The target was a single Cache domain-containing protein from Legionella israelensis, possibly just one domain of it. Its binding site combined helices, strands and loops, with aromatic and charged side chains close together.

Target sequence: MITNPLNKILFLILAVSFCLNAYGFDEETIKNSQLAVKMADNAISYYNQHGFKKTVAKINNNEPPFKVNEYTYTTLMNDHGIMLAHPAKPYLRNINLLKFYHTDPQGKKFIEKILYVAKKGGKWVHYHYRKPESKNHRKTHPKYIHPRILYIKPIPGTHLFFTVGFLTTAIH

Starting nanobody: QVQLQESGGGLVQAGGSLRLSCAVSGITFSLADLYWYRQAPGKQRELVAIIEDDGMISYADSAKGRFTISRDNTKNTVYLQMDNLKPEDTAVYYCNAGRRGDEYWGQGTQVTVSS

The two are predicted to dock like this:
């Protein structure tokens, strides 16, 4: 009897979605997390096909495949902490982020964590938005804005990596 | 209509403190980068501090160690706490918000530091 591979894929998708909901992530956050992985893979393919200059230009112009909604975006960095392309923050382009944020030790440590994760082959980085945490604050309260999540994807054979960032609306 | 309204300026003696506030409406505040600039008479406008949508901060050298930028997304307000004020800090202070490549400016608030 031939097993139905679509049913196995559907079960896996549902199981991942259930686990993320148990951590307090809403459906939009789960969708954007799955999308970030796809975007990173498309970014690698684009870079391999078109090279550095075209990739930088497309990211800076906030064009597909590097932009899919207002909560997600793609950047390009090198392993020394230089922001090589950014769709929304032109003041960071070609800037060493360790130097730019040196007056913010917490922010500098976050940049160092990004570089460490990129060196280890990528995956997820969670970073904390500076907010007061109330013991009685409701998790789903509309005004309770939470930290960003980054997906880090090194470009094989280079000193470069993509970051795919998104804002979550429900974070513990 | 995007509106930025600064407050909290005034006259203070050297060594004193002031807290500037900027209330922002008409944009999604939690996704905006917030800036403080200042302009002294006869000088160019200069960046004092930035706090980004994710809470990352950068200060100008002149502000480092004395000024603290913060934001409260529940009140759509960005603050500049200014401590150990000097006469050189006398300027009009402007709030600025950046979102999707657009910039929005407040009208400014006067800070005067007397010796």
């Amino acid at each position: 009897m031939i097993t139905n591979p679509l049913n196995k894929i559907l079960f896996l998708i549902l199981a991942v979605s259930f686990c993320l909901n148990a951590y307090g992530f809403d459906e939009e956050t789960i969708k954007n997390s799955q999308l970030a992985v796809k975007m990173a893979d498309n970014a690698i393919s684009y870079y391999n096909q078109h090279g550095f200059k075209k990739t930088v230009a497309k990211i800076n112009n906030n064009e597909p495949p590097f932009k899919v909604n207002e909560y997600t975006y793609t950047t390009l960095m090198n392993d020394h902490g230089i922001m090589l392309a950014h769709p929304a923050k032109p003041y960071l382009r070609n800037i060493n982020l360790l130097k730019f944020y040196h007056t913010d030790p917490q922010g500098k440590k976050f940049i160092e964590k990004i570089l460490y994760v990129a060196k280890k082959g990528g995956k997820w980085v969670h970073y904390h938005y500076r907010k007061p945490e109330s013991k009685n604050h409701r998790k789903t309260h509309p005004k309770y804005i939470h930290p960003r999540i980054l997906y880090i994807k090194p470009i094989p054979g280079t000193h470069l990596f993509f970051t795919v960032g998104f804002l979550t609306t429900a974070i513990h | 209509q995007v509106q930025l309204q600064e407050s909290g300026g005034g006259l203070v003696q050297a060594g004193g403190s002031l807290r500037l506030s900027c209330a922002v409406s008409g944009i999604t505040f939690s996704l905006a980068d917030l800036y403080w600039y200042r302009q002294a008479p006869g000088k160019q406008r200069e960046l004092v501090a930035i706090i980004e949508d994710d809470g990352m901060i950068s200060y100008a050298d002149s502000a480092k160690g004395r000024f603290t930028i913060s934001r409260d997304n529940t009140k759509n307000t960005v603050y500049l706490q200014m401590d150990n004020l000097k006469p050189e800090d006398t300027a009009v202070y402007y709030c600025n918000a950046g979102r999707r490549g657009d910039e929005y400016w407040g009208q400014g608030t006067q800070v005067t530091v007397s010796s």

Numbering is sequential along each chain, without an antibody scheme. All structures and binding changes here were computed predictions, and none was measured. Each trial was compared with the parent, meaning the best design up to that point.

## Trial 1: M56R

The binder's Met56, in CDR2, lay against a helical patch of the target formed by Tyr101, Gly107, Phe110 and Ile111. The M56R variant was predicted to bind far less tightly than the parent and was dropped. No reliable complex emerged, probably because this largely nonpolar patch had little to offer a charged side chain.

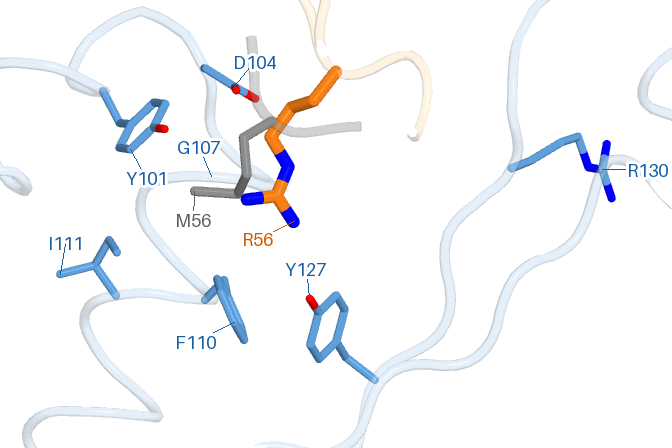
M56R near target Tyr101, Phe110 and Ile111, with the old side chain gray, the new one orange and target residues blue. In every panel, a dashed line is a polar contact in that particular model; the description keeps to bonds found in a majority of the models.

## Trial 2: M56Y

The next swap put tyrosine in place of the same methionine. Introduced into the binder, M56Y sharply reduced the predicted affinity and was discarded. The model found no convincing placement, suggesting that a rigid ring could not follow the patch as flexible methionine did.

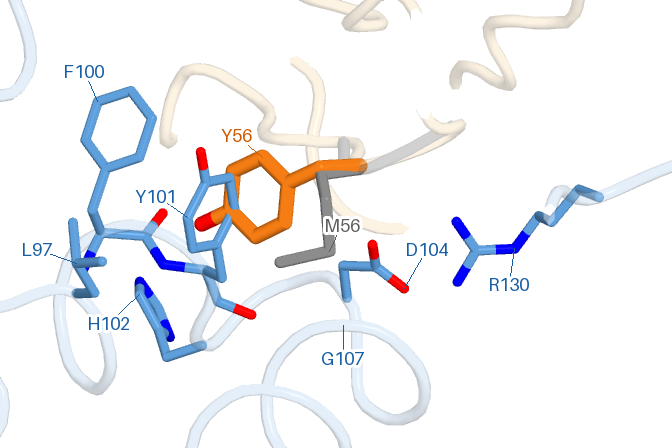
M56Y laid onto the parent's pose, near target Phe100, Tyr101 and Gly107.

## Trial 3: D54F

The binder's Asp54, also in CDR2, rested against target Arg148. D54F improved the modelled binding, and the variant became the parent. Phe54 kept the Arg148 contact and added target Tyr73, although binder Glu52 lost its salt bridge to target Lys89. An aromatic face can lie against both arginine and tyrosine, which plausibly outweighed that loss.

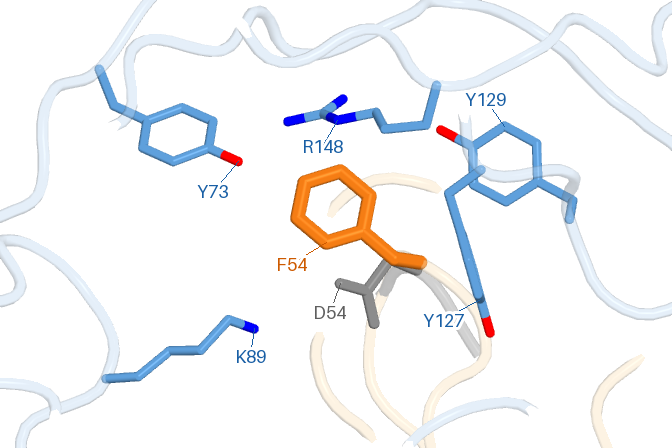
D54F with target Tyr73, Lys89, Tyr127 and Arg148.

## Trial 4: E52N

The binder's Glu52 touched target Lys89 and hydrogen-bonded to target Tyr91 and Tyr101. The E52N variant was expected to bind less tightly than the parent and was set aside.

Asn52 held only the bond to Tyr101, and the pose shifted. Binder Asp33, Asp53 and Phe54 gained contacts with target Lys89, Arg148 and Phe110 respectively, while binder Tyr59 let go of target Thr103. In this background, the gains apparently did not cover the shorter side chain's losses.

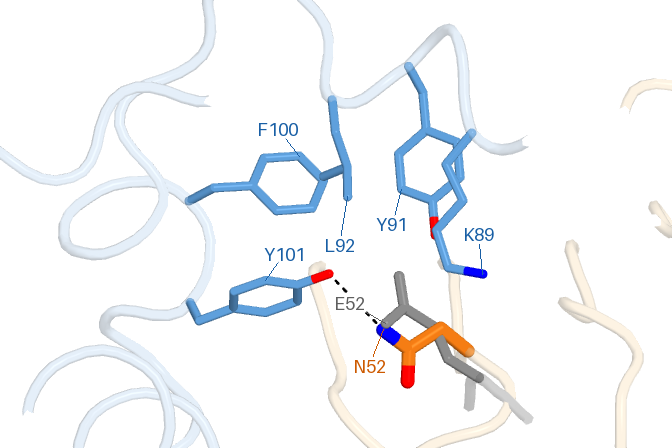
E52N with target Lys89, Tyr91 and Tyr101.

## Trial 5: E52Y

Tyrosine next replaced Glu52, which sat among the target's Lys89, Tyr91 and Tyr101. With E52Y, computed affinity fell steeply, so the parent stayed. The binder could not be placed reliably, perhaps because the ring crowded the target's tyrosines.

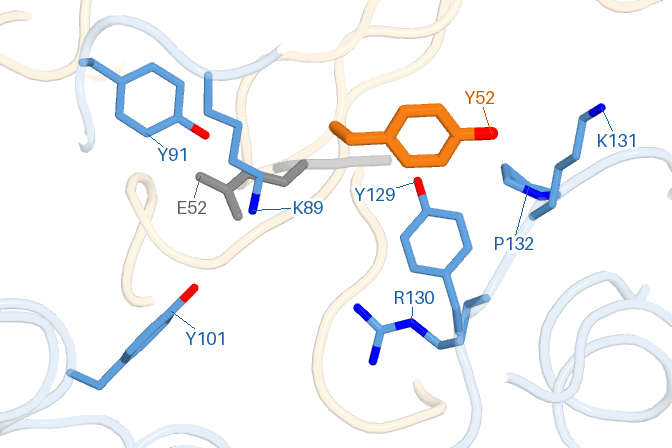
E52Y with target Lys89, Tyr91 and Tyr101.

## Trial 6: L31K, E52P and F54K

Three binder residues changed together: Leu31 in CDR1, which touched target Leu167; Glu52, bonded to target Tyr91 and Tyr101; and Phe54, against target Tyr73 and Arg148. The combination made predicted binding far worse and was rejected.

There was no dependable complex to inspect. The lysines brought positive charge toward a site that already had Lys89 and Arg148, and proline could have distorted CDR2, but no single swap could be blamed.

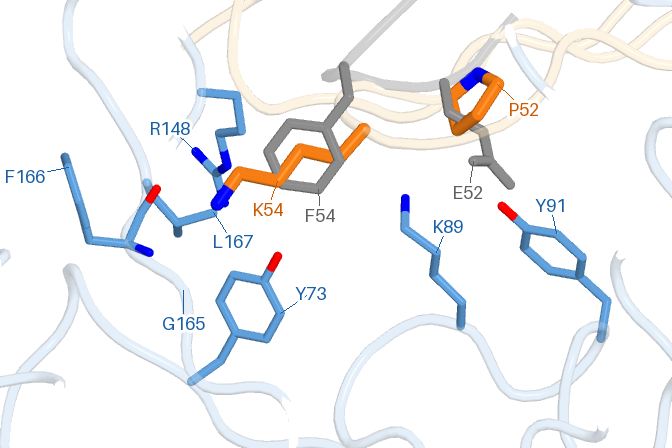
E52P and F54K laid onto the parent's pose, near target Lys89, Tyr91 and Arg148.

## Trial 7: M56W

Tryptophan replaced binder Met56 at the patch of target Tyr101, Gly107, Phe110 and Ile111. The M56W variant was predicted to bind much more weakly than the parent and was dropped. Its placement was unresolved. Taken with arginine and tyrosine, this suggested that the patch needed a slim side chain as well as a nonpolar one.

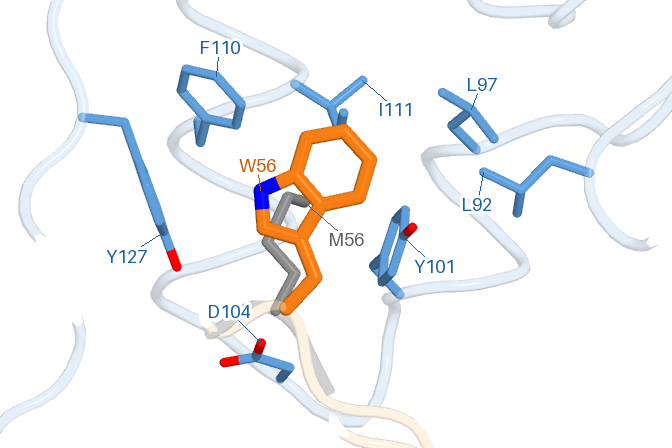
M56W laid onto the parent's pose, near target Tyr101, Phe110 and Ile111.

## Trial 8: E52W

Tryptophan was also tried in place of binder Glu52, beside target Lys89, Tyr91 and Tyr101. This swap severely compromised the modelled affinity and was not kept. As with tyrosine, no credible complex formed, again pointing to too little room for a ring.

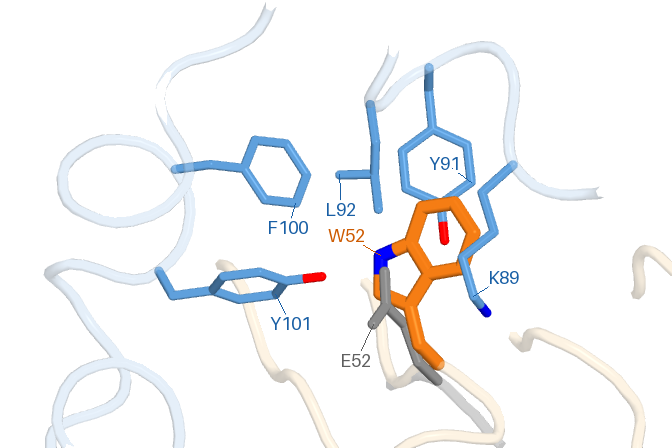
E52W laid onto the parent's pose, near target Lys89, Tyr91 and Tyr101.

## Trial 9: L31I

The binder's Leu31 leaned on Leu167, in a target strand. L31I left predicted binding about the same, and the parent was retained. Ile31 kept that contact, as suited a similar nonpolar side chain. Binder Arg100 also met target Ala88 and formed a backbone hydrogen bond with it, without evident net benefit.

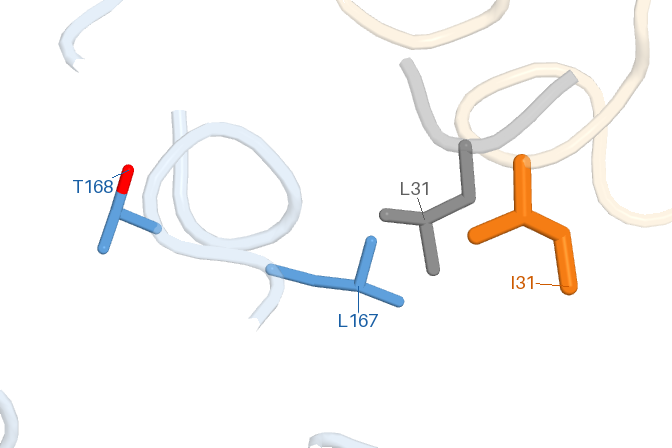
L31I with target Leu167 and Thr168.

## Trial 10: D102T

The binder's Asp102, in CDR3, had no steady contact with the target. The D102T variant was expected to bind more tightly and became the parent.

Thr102 made no lasting contact either, but the pose moved. Binder Glu52 and Asp53 gained salt bridges to target Lys89 and Arg148 respectively, while binder Tyr59 left target Thr103. The effect was probably indirect, and the contacts did not show how the swap caused it.

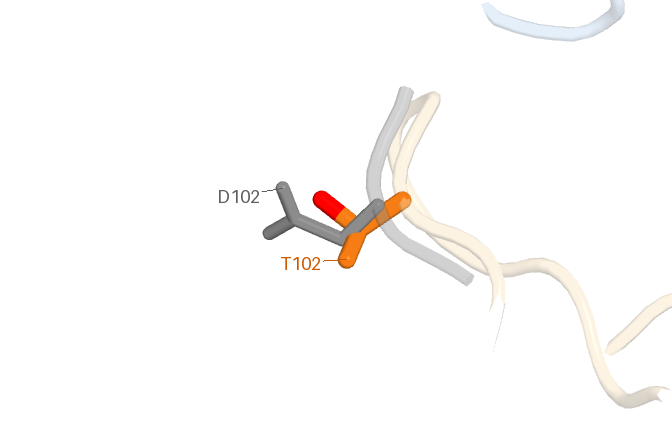
D102T, with no target residue close enough to be drawn.

## Trial 11: L31M, D53G and R99H

In this parent, binder Leu31 and Arg99 had no persistent target contacts, whereas Asp53 formed salt bridges with target Lys89 and Arg148. Introduced together, L31M, D53G and R99H greatly lowered the computed affinity and were discarded. No trustworthy pose remained. Losing the Asp53 carboxylate was the likeliest cause, though it was never tested alone.

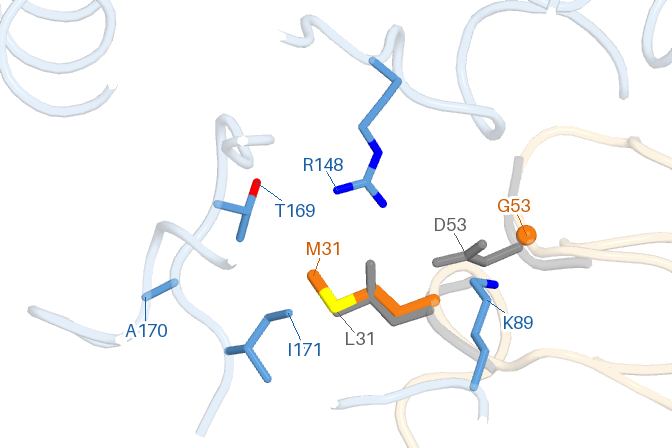
L31M and D53G laid onto the parent's pose, near target Lys89, Arg148 and Ile171.

## Trial 12: I50W, I57S and G101I

Binder Ile50 touched target Tyr91, Ile57 lay against target Asp104 and bonded to it through its backbone, and Gly101 only grazed target Ala88. The three swaps made modelled binding far worse, so the parent stood. The complex could not be modelled with confidence. Added bulk at binder position 50 or 101 may have crowded the interface, but the effects could not be separated.

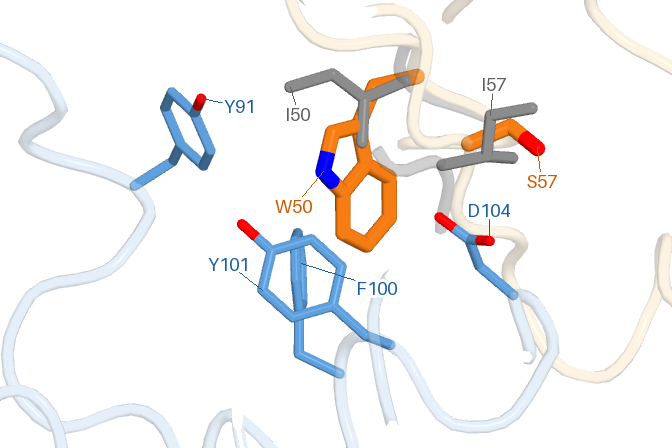
I50W and I57S laid onto the parent's pose, near target Tyr91, Phe100 and Asp104.

## Trial 13: E52N, R100G and E103Q

Binder Glu52 now had a salt bridge to target Lys89 and hydrogen bonds to target Tyr91 and Tyr101. In CDR3, Arg100 brushed target Glu70, and Glu103 had no steady partner. The triple variant was predicted to bind far more tightly and became the parent.

Asn52 bonded only to Tyr101, and neither Gly100 nor Gln103 held the target. Binder Leu31, Asp33 and Asp53 gained contacts with target Ile171, Lys89 and Arg148 respectively. Binder Met56 lost target Tyr127, and Ile57 no longer nestled against target Asp104.

These contacts did not explain so large a change. Because E52N alone had been unfavorable in an earlier parent, the result probably depended on its companions or on Thr102.

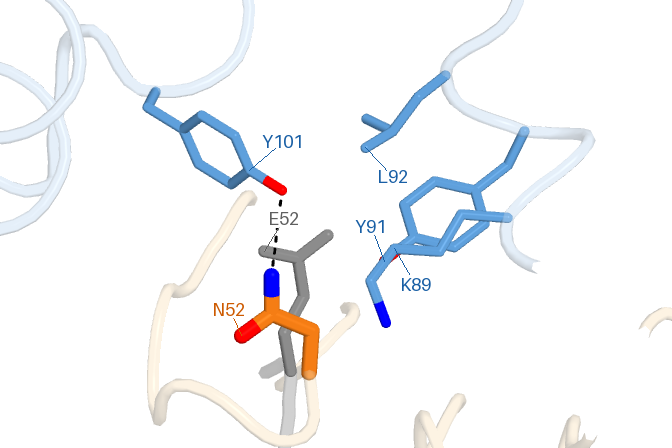
E52N with target Lys89, Tyr91 and Tyr101.

## Trial 14: I50T

The binder's Ile50 still rested against target Tyr91. I50T reduced the expected affinity and was not carried forward. Thr50 lost that contact and only skimmed target Phe100, while binder framework residues 71 to 73 gained contacts around target Lys143 and Ile145. The smaller, polar threonine probably covered the tyrosine ring less well.

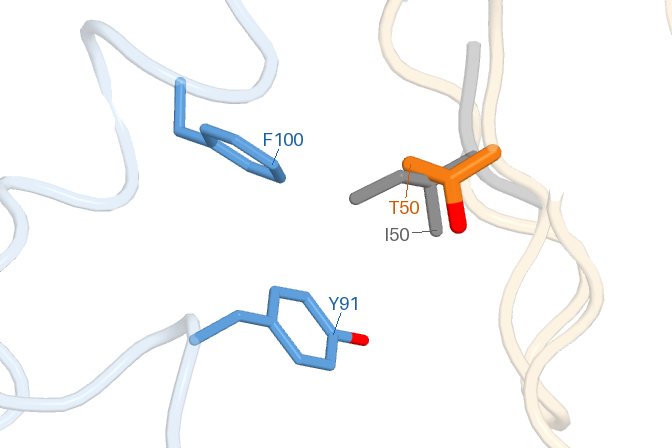
I50T with target Tyr91 and Phe100.

## Trial 15: G100Y

The binder's Gly100 had no stable contact with the target. G100Y improved predicted binding, and the variant became the parent.

Tyr100 settled against the target's loop residues Asn62, Lys67, Pro87 and Ala88. It hydrogen-bonded to the backbone of target Glu70, and its own backbone paired with that of Ala88. The ring apparently filled unused space, while its polar groups suited the exposed loop backbone.

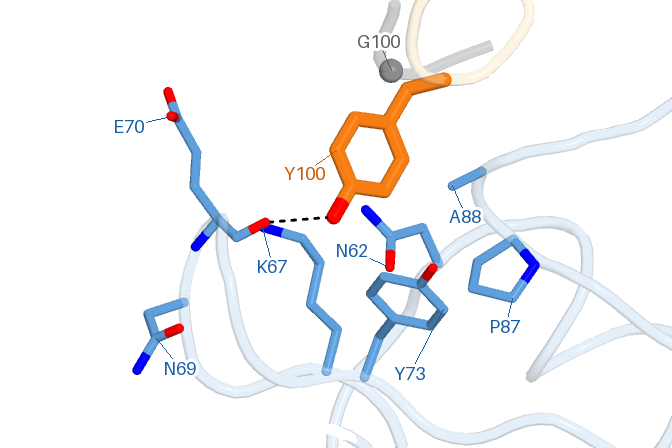
G100Y with target Asn62, Lys67, Glu70, Pro87 and Ala88.

## Trial 16: D33P

The binder's Asp33, in CDR1, touched target Tyr91 and formed a salt bridge with target Lys89. The D33P variant was predicted to bind far less tightly than the parent and was dropped. No firm placement was found. Proline removed the charge and constrained the backbone, and either could have been responsible.

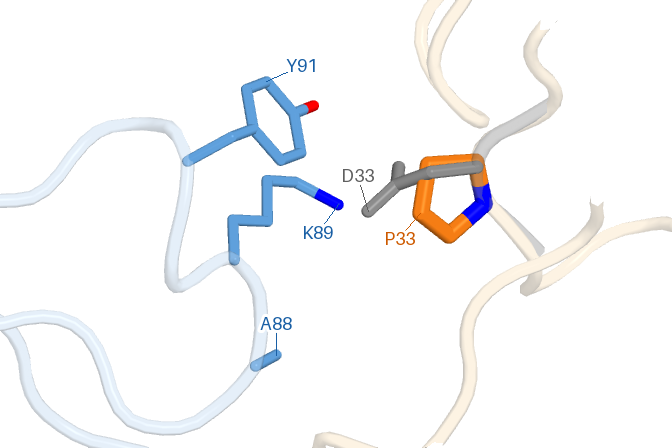
D33P laid onto the parent's pose, near target Ala88, Lys89 and Tyr91.

## Trial 17: F54D

Binder Phe54 by now lay among target Lys89, Phe110, Tyr127 and Arg148, with a backbone hydrogen bond to Tyr127. Restoring the original aspartate cut the computed affinity drastically, and the parent was kept.

The variant had no reliable pose, even though the starting design had accommodated Asp54. The evolved interface seemed to depend on the ring, for which a negative charge was no substitute despite the basic neighbors.

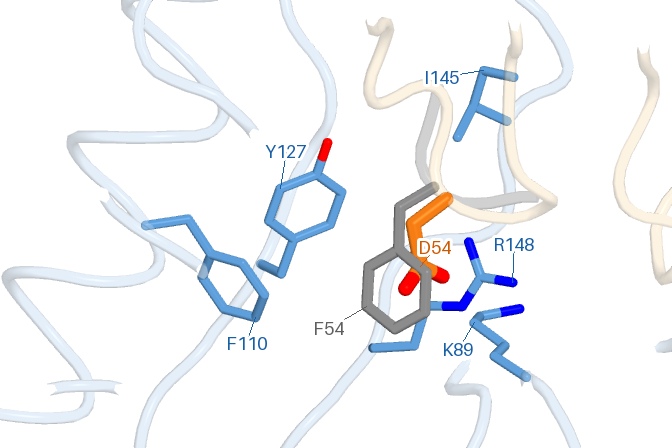
F54D laid onto the parent's pose, near target Lys89, Phe110, Tyr127 and Arg148.

## The final design

The best design came from trial 15 and differed from the start by E52N, D54F, R100Y, D102T and E103Q. It had a confidently modelled interface and was predicted to bind far better than the starting nanobody.

Final sequence: QVQLQESGGGLVQAGGSLRLSCAVSGITFSLADLYWYRQAPGKQRELVAIINDFGMISYADSAKGRFTISRDNTKNTVYLQMDNLKPEDTAVYYCNAGRYGTQYWGQGTQVTVSS

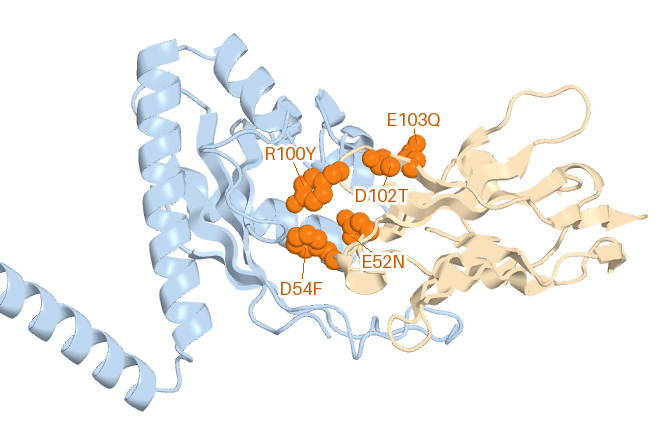
The final complex, with the target pale blue, the binder pale orange and side chains that differ from the start as orange spheres.

## What the target wanted

The predictions favored an interface centered on CDR2. Binder position 56 suited slim, nonpolar methionine against target Tyr101, Phe110 and Ile111, and position 54 suited phenylalanine beside target Tyr127 and Arg148. In CDR3, tyrosine at position 100 added a hold on the target loops around Glu70 and Ala88.

The favored designs kept aspartates at binder positions 33 and 53 facing target Lys89, with Asp53 also reaching Arg148, although the charge alone was never tested at either position. Position 50 preferred isoleucine to threonine against target Tyr91, and position 31 accepted leucine or isoleucine. Position 52 took glutamate or asparagine bonded to target Tyr101, with asparagine favored only alongside changes in CDR3. Threonine beat aspartate at position 102 without a direct contact.

The predictions argued against large rings at binder positions 52 and 56, arginine at 56, proline at 33 and aspartate at 54.